The target is dihydrofolate reductase from Bacillaceae: MTISLIACCDLNNSIGYKGSLLTKPPLDFKYFRALTEGNFVVFGKDSFMEIGKPLSKRHNIVLSRNPKIDLPNGVYHYLSVEDILFEYDNYSDKSVKMFICGGQKVYQEFLPFADYIHLTIVNHSFEKADRHFPKFSLDEWKPTENVENKADDKYPYSYNFVTYERKNNIK

The starting design is a 79-residue minibinder: GLEEQIEKAAKIAKAIGRYMSPKNALAVKVLFEKIEKADKDDKDEVDYIMDRIFNLLDKGTPKAKELKREEKRRNGESN

This is the structural model for those sequences.
């Protein structure tokens, strides 16, 4: 049973502005799919509505305290983090992982339970942002992977795929 | 009152805690921290947190009873 946060942020931990992503690094969607395919993906309501449809080949979960949310067939709805944790703990296939895909409140709610954080860090500070990835302490989290992608003619910023692992398991 | 409900929830959490998974036990702790820090005048938020606490404990109680019965069978068979 593995819970991971996955996000794309800038140098100020910014993840979005007015309901949209700040930026789309060319390799990020492939990287995201490679990590999440076959697994649970958890979205807040607003983030799910931004993508508009469930992600194929994944188990889509929407977290919203509104019990009357209208969702496509095959999308699971839970009212709280605790309901998701309970259902995941009892899920029959123990090899399936869970990826928390945003937004800001959902990242914050799941951060205490996460085993890994996968950040795509764009080496730029965007002027306009209204959503941020939560701060986390490097006293608790160890970087274990860091893959640099250089800027090029198609995308003006370098960006790093960084994986953090929680230093101490929950006792 | 709210204080009495929190004390009731804490007693249940203590009784079943050792039978909960580590992440579910952490979830109980996180929720008690949230209710402790909550604005008590924000009744909707207080009710939401308390509903989450009791729902989690209610879901955990049947499993705790099952594990307790299994523990008794193993202890009885080792005699």
């Amino acid at each position: 049973m593995t819970i991971s946060l996955i996000a794309c942020c800038d140098l100020n931990n910014s993840i979005g502005y007015k309901g949209s992503l700040l930026t789309k690094p060319p390799l990020d969607f492939k990287y995201f799919r490679a990590l999440t395919e076959g697994n649970f993906v958890v979205f807040g309501k607003d983030s799910f509505m931004e993508i508009g449809k469930p992600l194929s080949k994944r188990h889509n979960i929407v977290l919203s305290r509104n019990p009357k949310i209208d969702l496509p067939n095959g999308v699971y709805h839970y009212l709280s983090v605790e309901d998701i944790l309970f259902e995941y703990d009892n899920y029959s296939d123990k090899s399936v992982k869970m990826f928390i895909c945003g937004g800001q409140k959902v990242y914050q709610e799941f951060l205490p339970f996460a085993d890994y954080i996968h950040l795509t860090i764009v080496n730029h500070s965007f002027e306009k942002a209204d959503r941020h990835f939560p701060k986390f302490s490097l006293d608790e989290w160890k970087p274990t992977e860091n893959v640099e992608n250089k800027a090029d003619d198609k995308y003006p910023y370098s960006y790093n795929f960084v994986t953090y692992e929680r230093k101490n398991n929950i006792k | 009152g709210l204080e009495e409900q929190i004390e009731k929830a804490a007693k249940i959490a203590k009784a079943i805690g050792r039978y909960m998974s580590p992440k579910n036990a952490l979830a109980v702790k996180v929720l008690f921290e949230k209710i402790e820090k909550a604005d008590k005048d924000d009744k909707d938020e207080v009710d939401y947190i308390m509903d989450r606490i009791f729902n989690l404990l209610d879901k955990g109680t049947p499993k705790a009873k099952e594990l307790k019965r299994e523990e008794k069978r193993r202890n009885g068979e080792s005699n």

The binder meets the target with its second and third helices. Helix 2 lies across a hydrophobic patch formed by target I3, P112 and F113, while helix 3 faces a more polar surface that includes target R65, S80, E82, D83 and E109. All structures are computed, and each effect described reflects how a model rates the predicted interface, with nothing measured. Each design is made from, and compared with, the best one so far, called the incumbent. Mutations and residues belong to the binder unless assigned to the target.

The first design, R52H, is far inferior by the score. R52, on helix 3, rests against target S80 and forms salt bridges with target E82 and E109. Histidine is shorter and mostly neutral, so it probably cannot bridge these carboxylates, and the model no longer places the binder reliably.

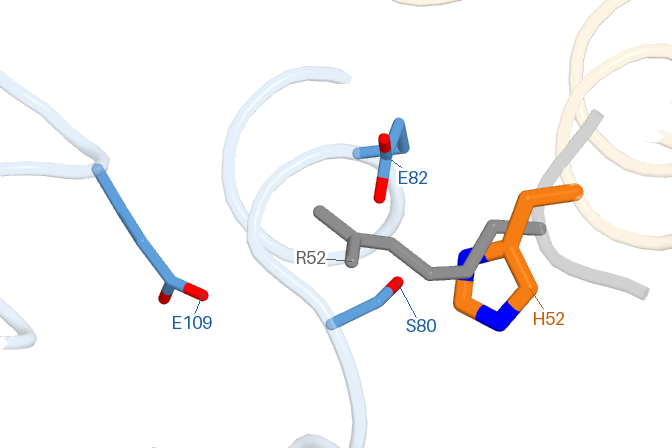
R52H near target S80, E82 and E109, with the old side chain in gray, the new one in orange and target residues in blue. The close-ups each come from a single predicted structure, whose polar contacts are dashed; a bond that most other predictions lack is treated as absent in the text.

A27D is predicted to bind much worse. A27, on helix 2, sits against the ring of target F113. The variant has no dependable docking, plausibly because aspartate forces a charge into a snug nonpolar contact.

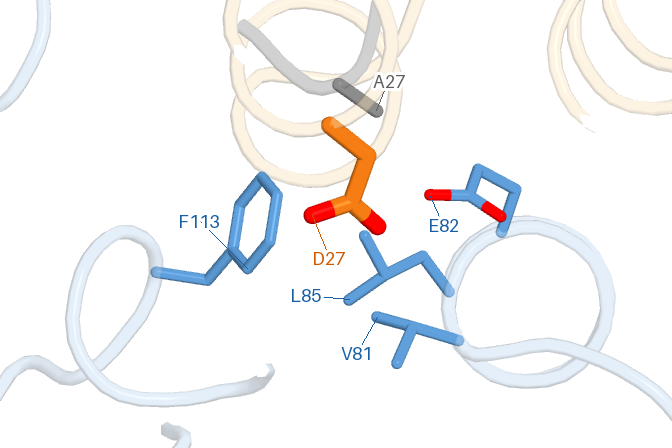
A27D laid onto the incumbent's pose, with target V81, E82, L85 and F113.

K59F comes out behind in the prediction. K59, on helix 3, pairs with target D83 and lies along target F86. Phenylalanine gives up the salt bridge and only grazes F86. Binder K65 picks up contacts with target F86 and D89, which apparently do not compensate.

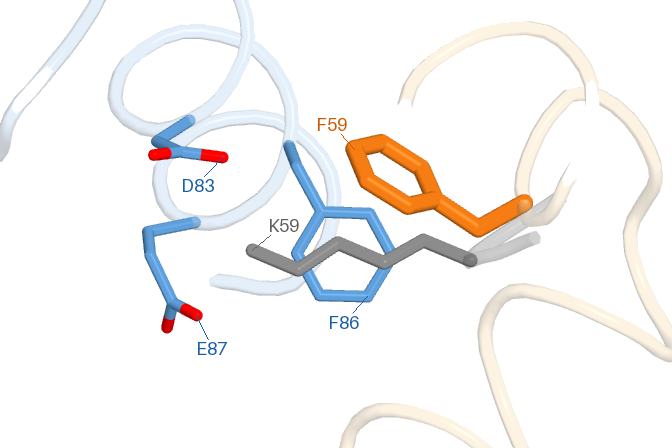
K59F with target D83, F86 and E87.

V30T is computed to be unfavorable. V30, on helix 2, covers target P112 and F113, whereas threonine just brushes F113, and the salt bridge from K34 to target E109 also disappears. The two side chains have similar shapes, so the likely cause is a hydroxyl replacing a methyl on a hydrophobic surface.

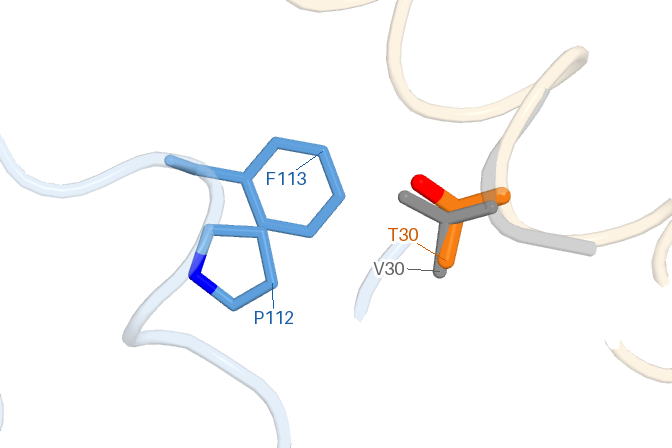
V30T with target P112 and F113.

The pair E45D/L56N is expected to hurt badly. On helix 3 of the incumbent, E45 forms a salt bridge with target R65, and L56 makes slight contact with target E82. One mutation shortens the acid and the other makes a nonpolar position polar. The binder's placement becomes uncertain, and the two effects cannot be separated.

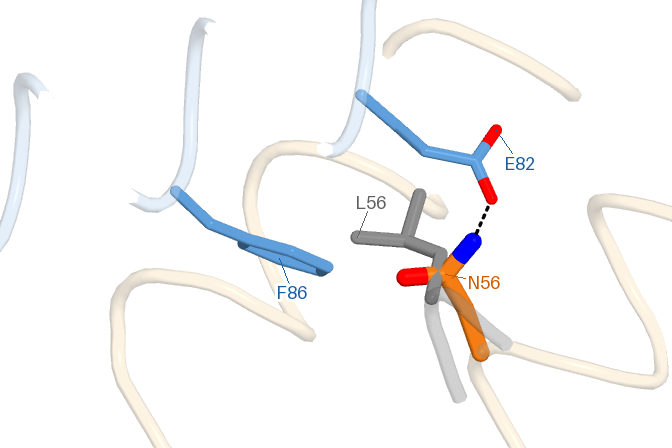
L56N with target E82 and F86.

R52Y/K59R falls far behind in the prediction, and the model finds no convincing arrangement. Arginine keeps the charge with which K59 engages target D83, but tyrosine cannot replace the salt bridges of R52 to target E82 and E109. Given R52H, position 52 is the likelier cause, although neither mutation is tested alone.

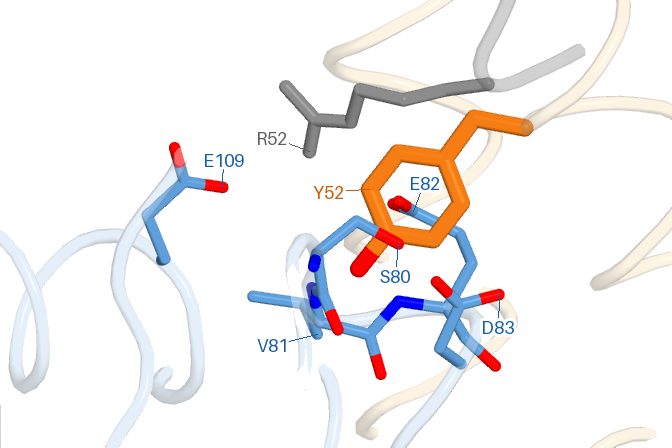
R52Y laid onto the incumbent's pose, with target S80, E82, D83 and E109.

K23F is greatly inferior by the score. K23, on helix 2, lies against target M1 and I3, donates a hydrogen bond to the backbone of target F113 and pairs with target D115. Phenylalanine contacts M1, I3 and F113 but loses both polar interactions, while R52 gains contact with target E82. The contacts alone do not show whether the lost bonds or the rigid ring matter more.

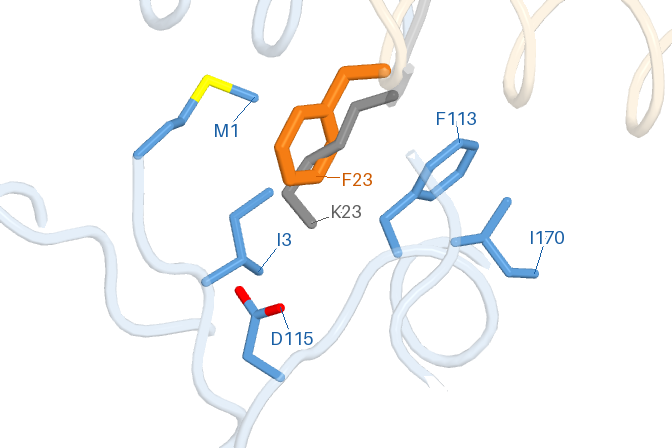
K23F with target M1, I3, F113 and D115.

K23L/K72R is predicted to bind better and becomes the incumbent. Leucine trades the lysine's polar bonds and its contact with target M1 for a seat among target I3, L85, D89 and F113. Elsewhere, D44 gains a salt bridge to target R65. Position 72, on helix 3, has no persistent target contact before or after, so L23 is the probable contributor, though it is not isolated. Since leucine also lacks the lysine's bonds, the K23F result may owe more to shape than to lost charge.

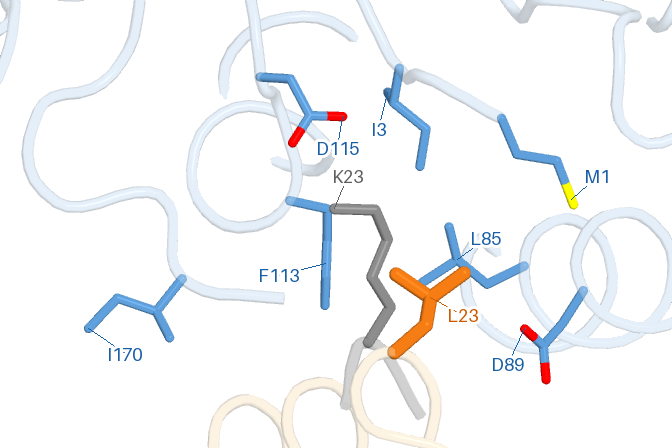
K23L with target I3, L85, D89, F113 and D115.

Y48P/R52Y is computed to be highly unfavorable. Y48, on helix 3, lies against target R65 and hydrogen-bonds to the backbone of target L79. Proline can reproduce neither interaction and may bend the helix, while tyrosine again removes the charge facing target E82 and E109. Either could account for the lack of a well-defined complex.

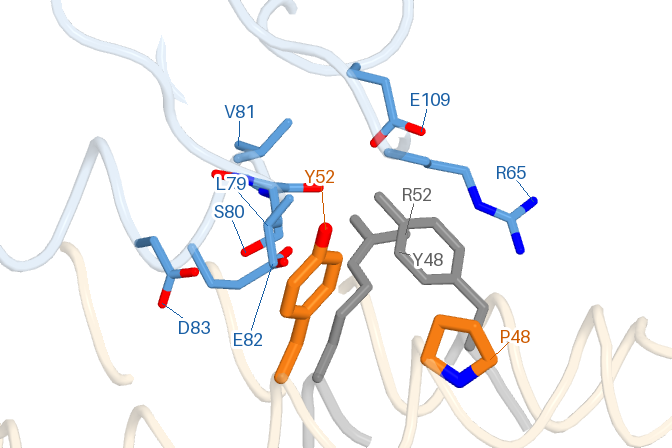
Y48P/R52Y laid onto the incumbent's pose, with target R65, L79, S80, E82 and E109.

A27G comes out far behind in the prediction. Without the alanine methyl, little contact with target F113 remains, and glycine may also loosen helix 2. Together with A27D, this suggests that the position needs a small nonpolar side chain.

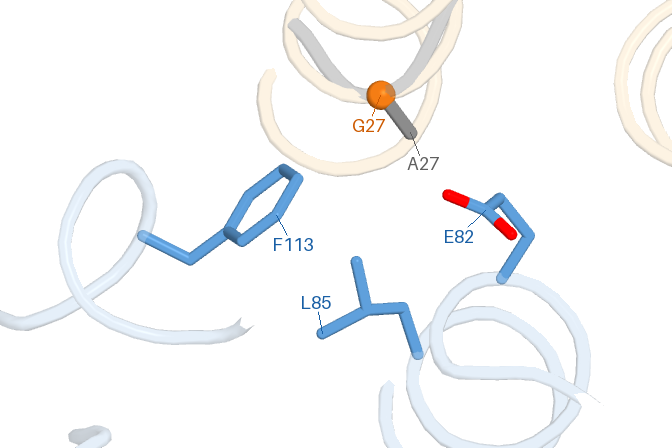
A27G with target E82, L85 and F113.

R52E is expected to hurt severely. It puts a negative charge where arginine pairs with target E82 and E109. Repulsion would be consistent with the model's failure to settle on a binding mode, although neutral replacements show the same failure.

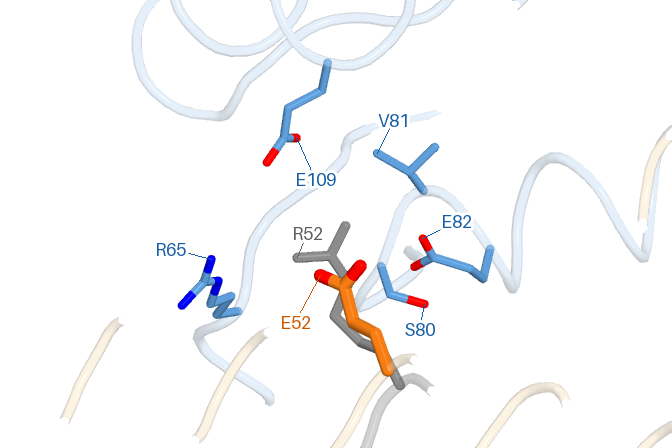
R52E with target R65, S80, E82 and E109.

E45N/R52I is predicted to bind far worse, with no trustworthy placement. Asparagine removes a charge that pairs with target R65, and isoleucine removes the one that pairs with target E82 and E109. Other variants implicate position 52, but the share due to E45N is unknown.

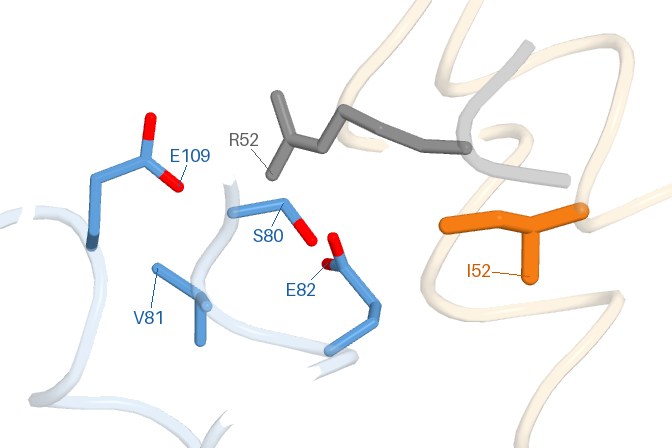
R52I laid onto the incumbent's pose, with target S80, E82 and E109.

D44P is about level by the score and is not kept. Proline loses the salt bridge from D44 to target R65 and makes no lasting contact of its own. That bridge appears dispensable, and helix 3 seems to tolerate proline here.

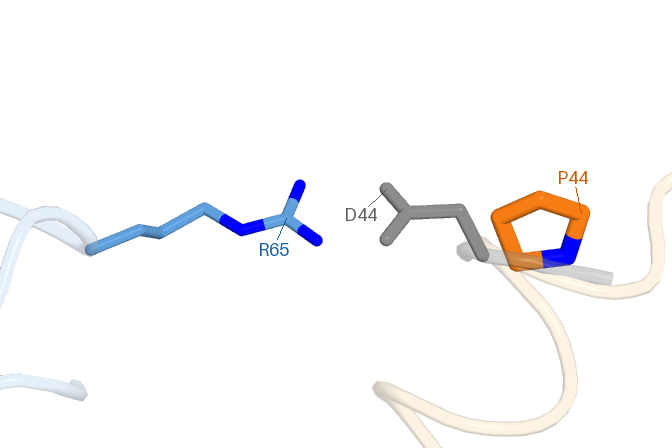
D44P with target R65.

For K34R/K59E, the computed effect is strongly unfavorable. Arginine at 34, on helix 2, keeps the salt bridge to target E109, lies against that residue and adds hydrogen bonds to the backbone of target Q108 and E109. Glutamate at 59, however, turns the pairing with target D83 into a meeting of like charges. The binder shifts: L23 leaves target I3 and F113 for target M1, and S21 loses a hydrogen bond to target D89. The charge reversal is the more plausible cause, but it is not isolated.

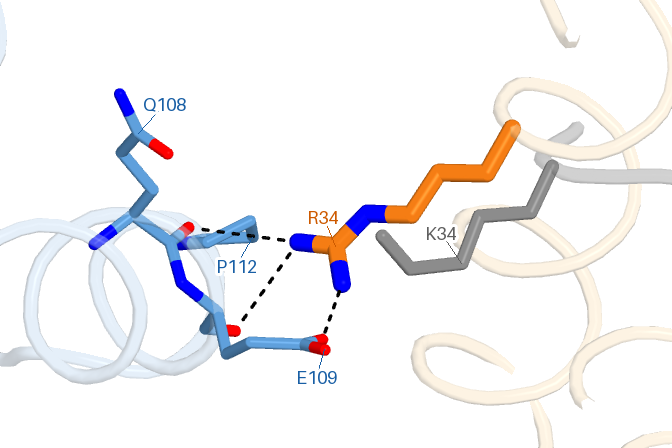
K34R with target Q108, E109 and P112.

N24L is superior by the score and is carried forward. N24, on helix 2, hydrogen-bonds to target D89. Leucine gives up that bond but nestles against target L85, F86 and D89, beside L23. Covering this largely nonpolar surface seems to be worth more than the hydrogen bond.

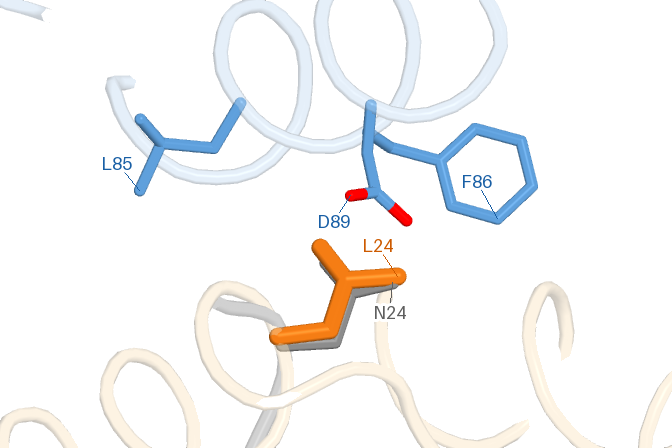
N24L with target L85, F86 and D89.

G60L comes out ahead in the prediction and joins the incumbent. Glycine, on helix 3, scarcely reaches target F86, whereas leucine makes firm contact with it. The gain likely comes from burying more of the ring while leaving K59 in place, and leucine also favors helical structure.

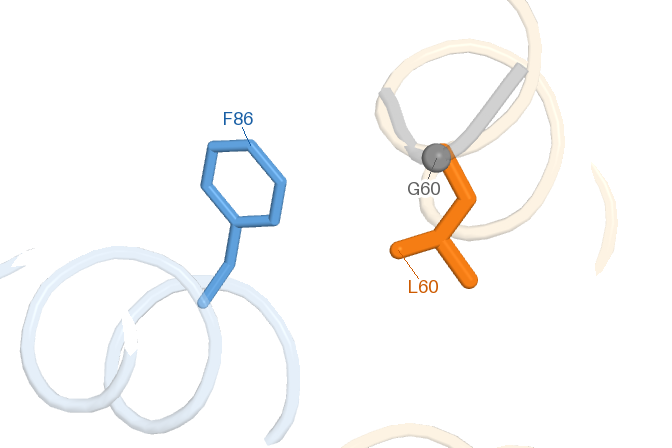
G60L with target F86.

N55K is computed to be roughly neutral and is not adopted. N55, on helix 3, hydrogen-bonds to target D83, and lysine finds no stable partner despite that nearby acid. Also lost are the D44 bridge to target R65, the Y48 bond to target L79 and the R52 contact with target S80. The contacts do not explain why these losses cost so little.

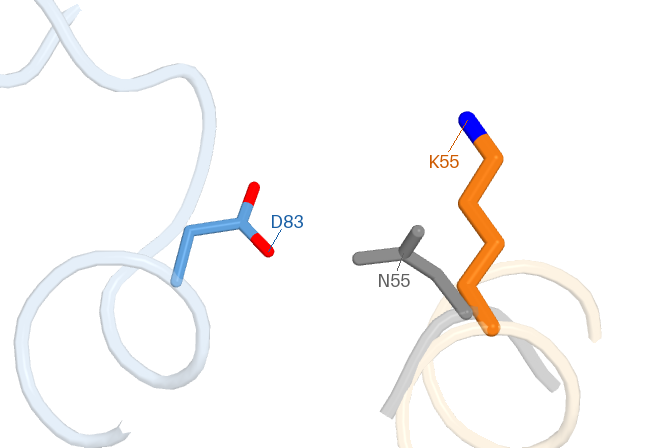
N55K with target D83.

The best design overall carries K23L/N24L/G60L/K72R, has a confidently modelled interface and is predicted to bind far better than the start.

Its sequence is: GLEEQIEKAAKIAKAIGRYMSPLLALAVKVLFEKIEKADKDDKDEVDYIMDRIFNLLDKLTPKAKELKREERRRNGESN

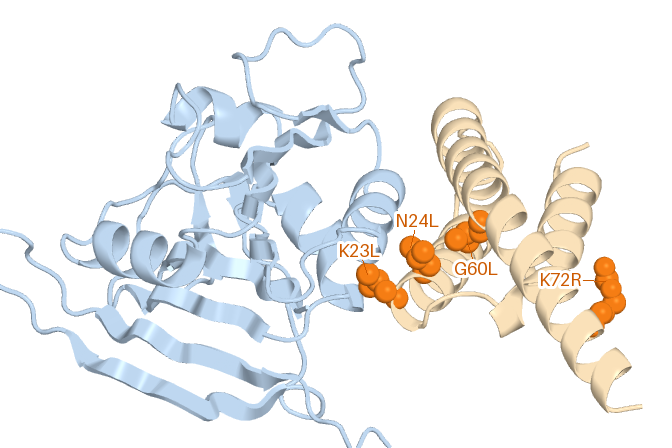
The final complex, with the target in pale blue, the binder in pale orange and side chains that differ from the start as orange spheres.

The predictions favor a binder that covers the target's hydrophobic surface with aliphatic side chains and answers its acids with positive charge. Leucines at 23, 24 and 60 cover target I3, L85, F86 and F113, with L26, A27 and V30 completing the contact around F113. Arginine at 52, between target E82 and E109, appears central, since every design that replaces it loses a reliable pose. Lysine at 59 suits target D83 and F86. K34 pairs with target E109 and Y48 engages target R65 and L79, though neither is tested alone, while positions 44 and 55 appear more forgiving. The predictions argue against phenylalanine at 23 or 59, aspartate or glycine at 27, threonine at 30, and acidic side chains facing target E82, D83 and E109.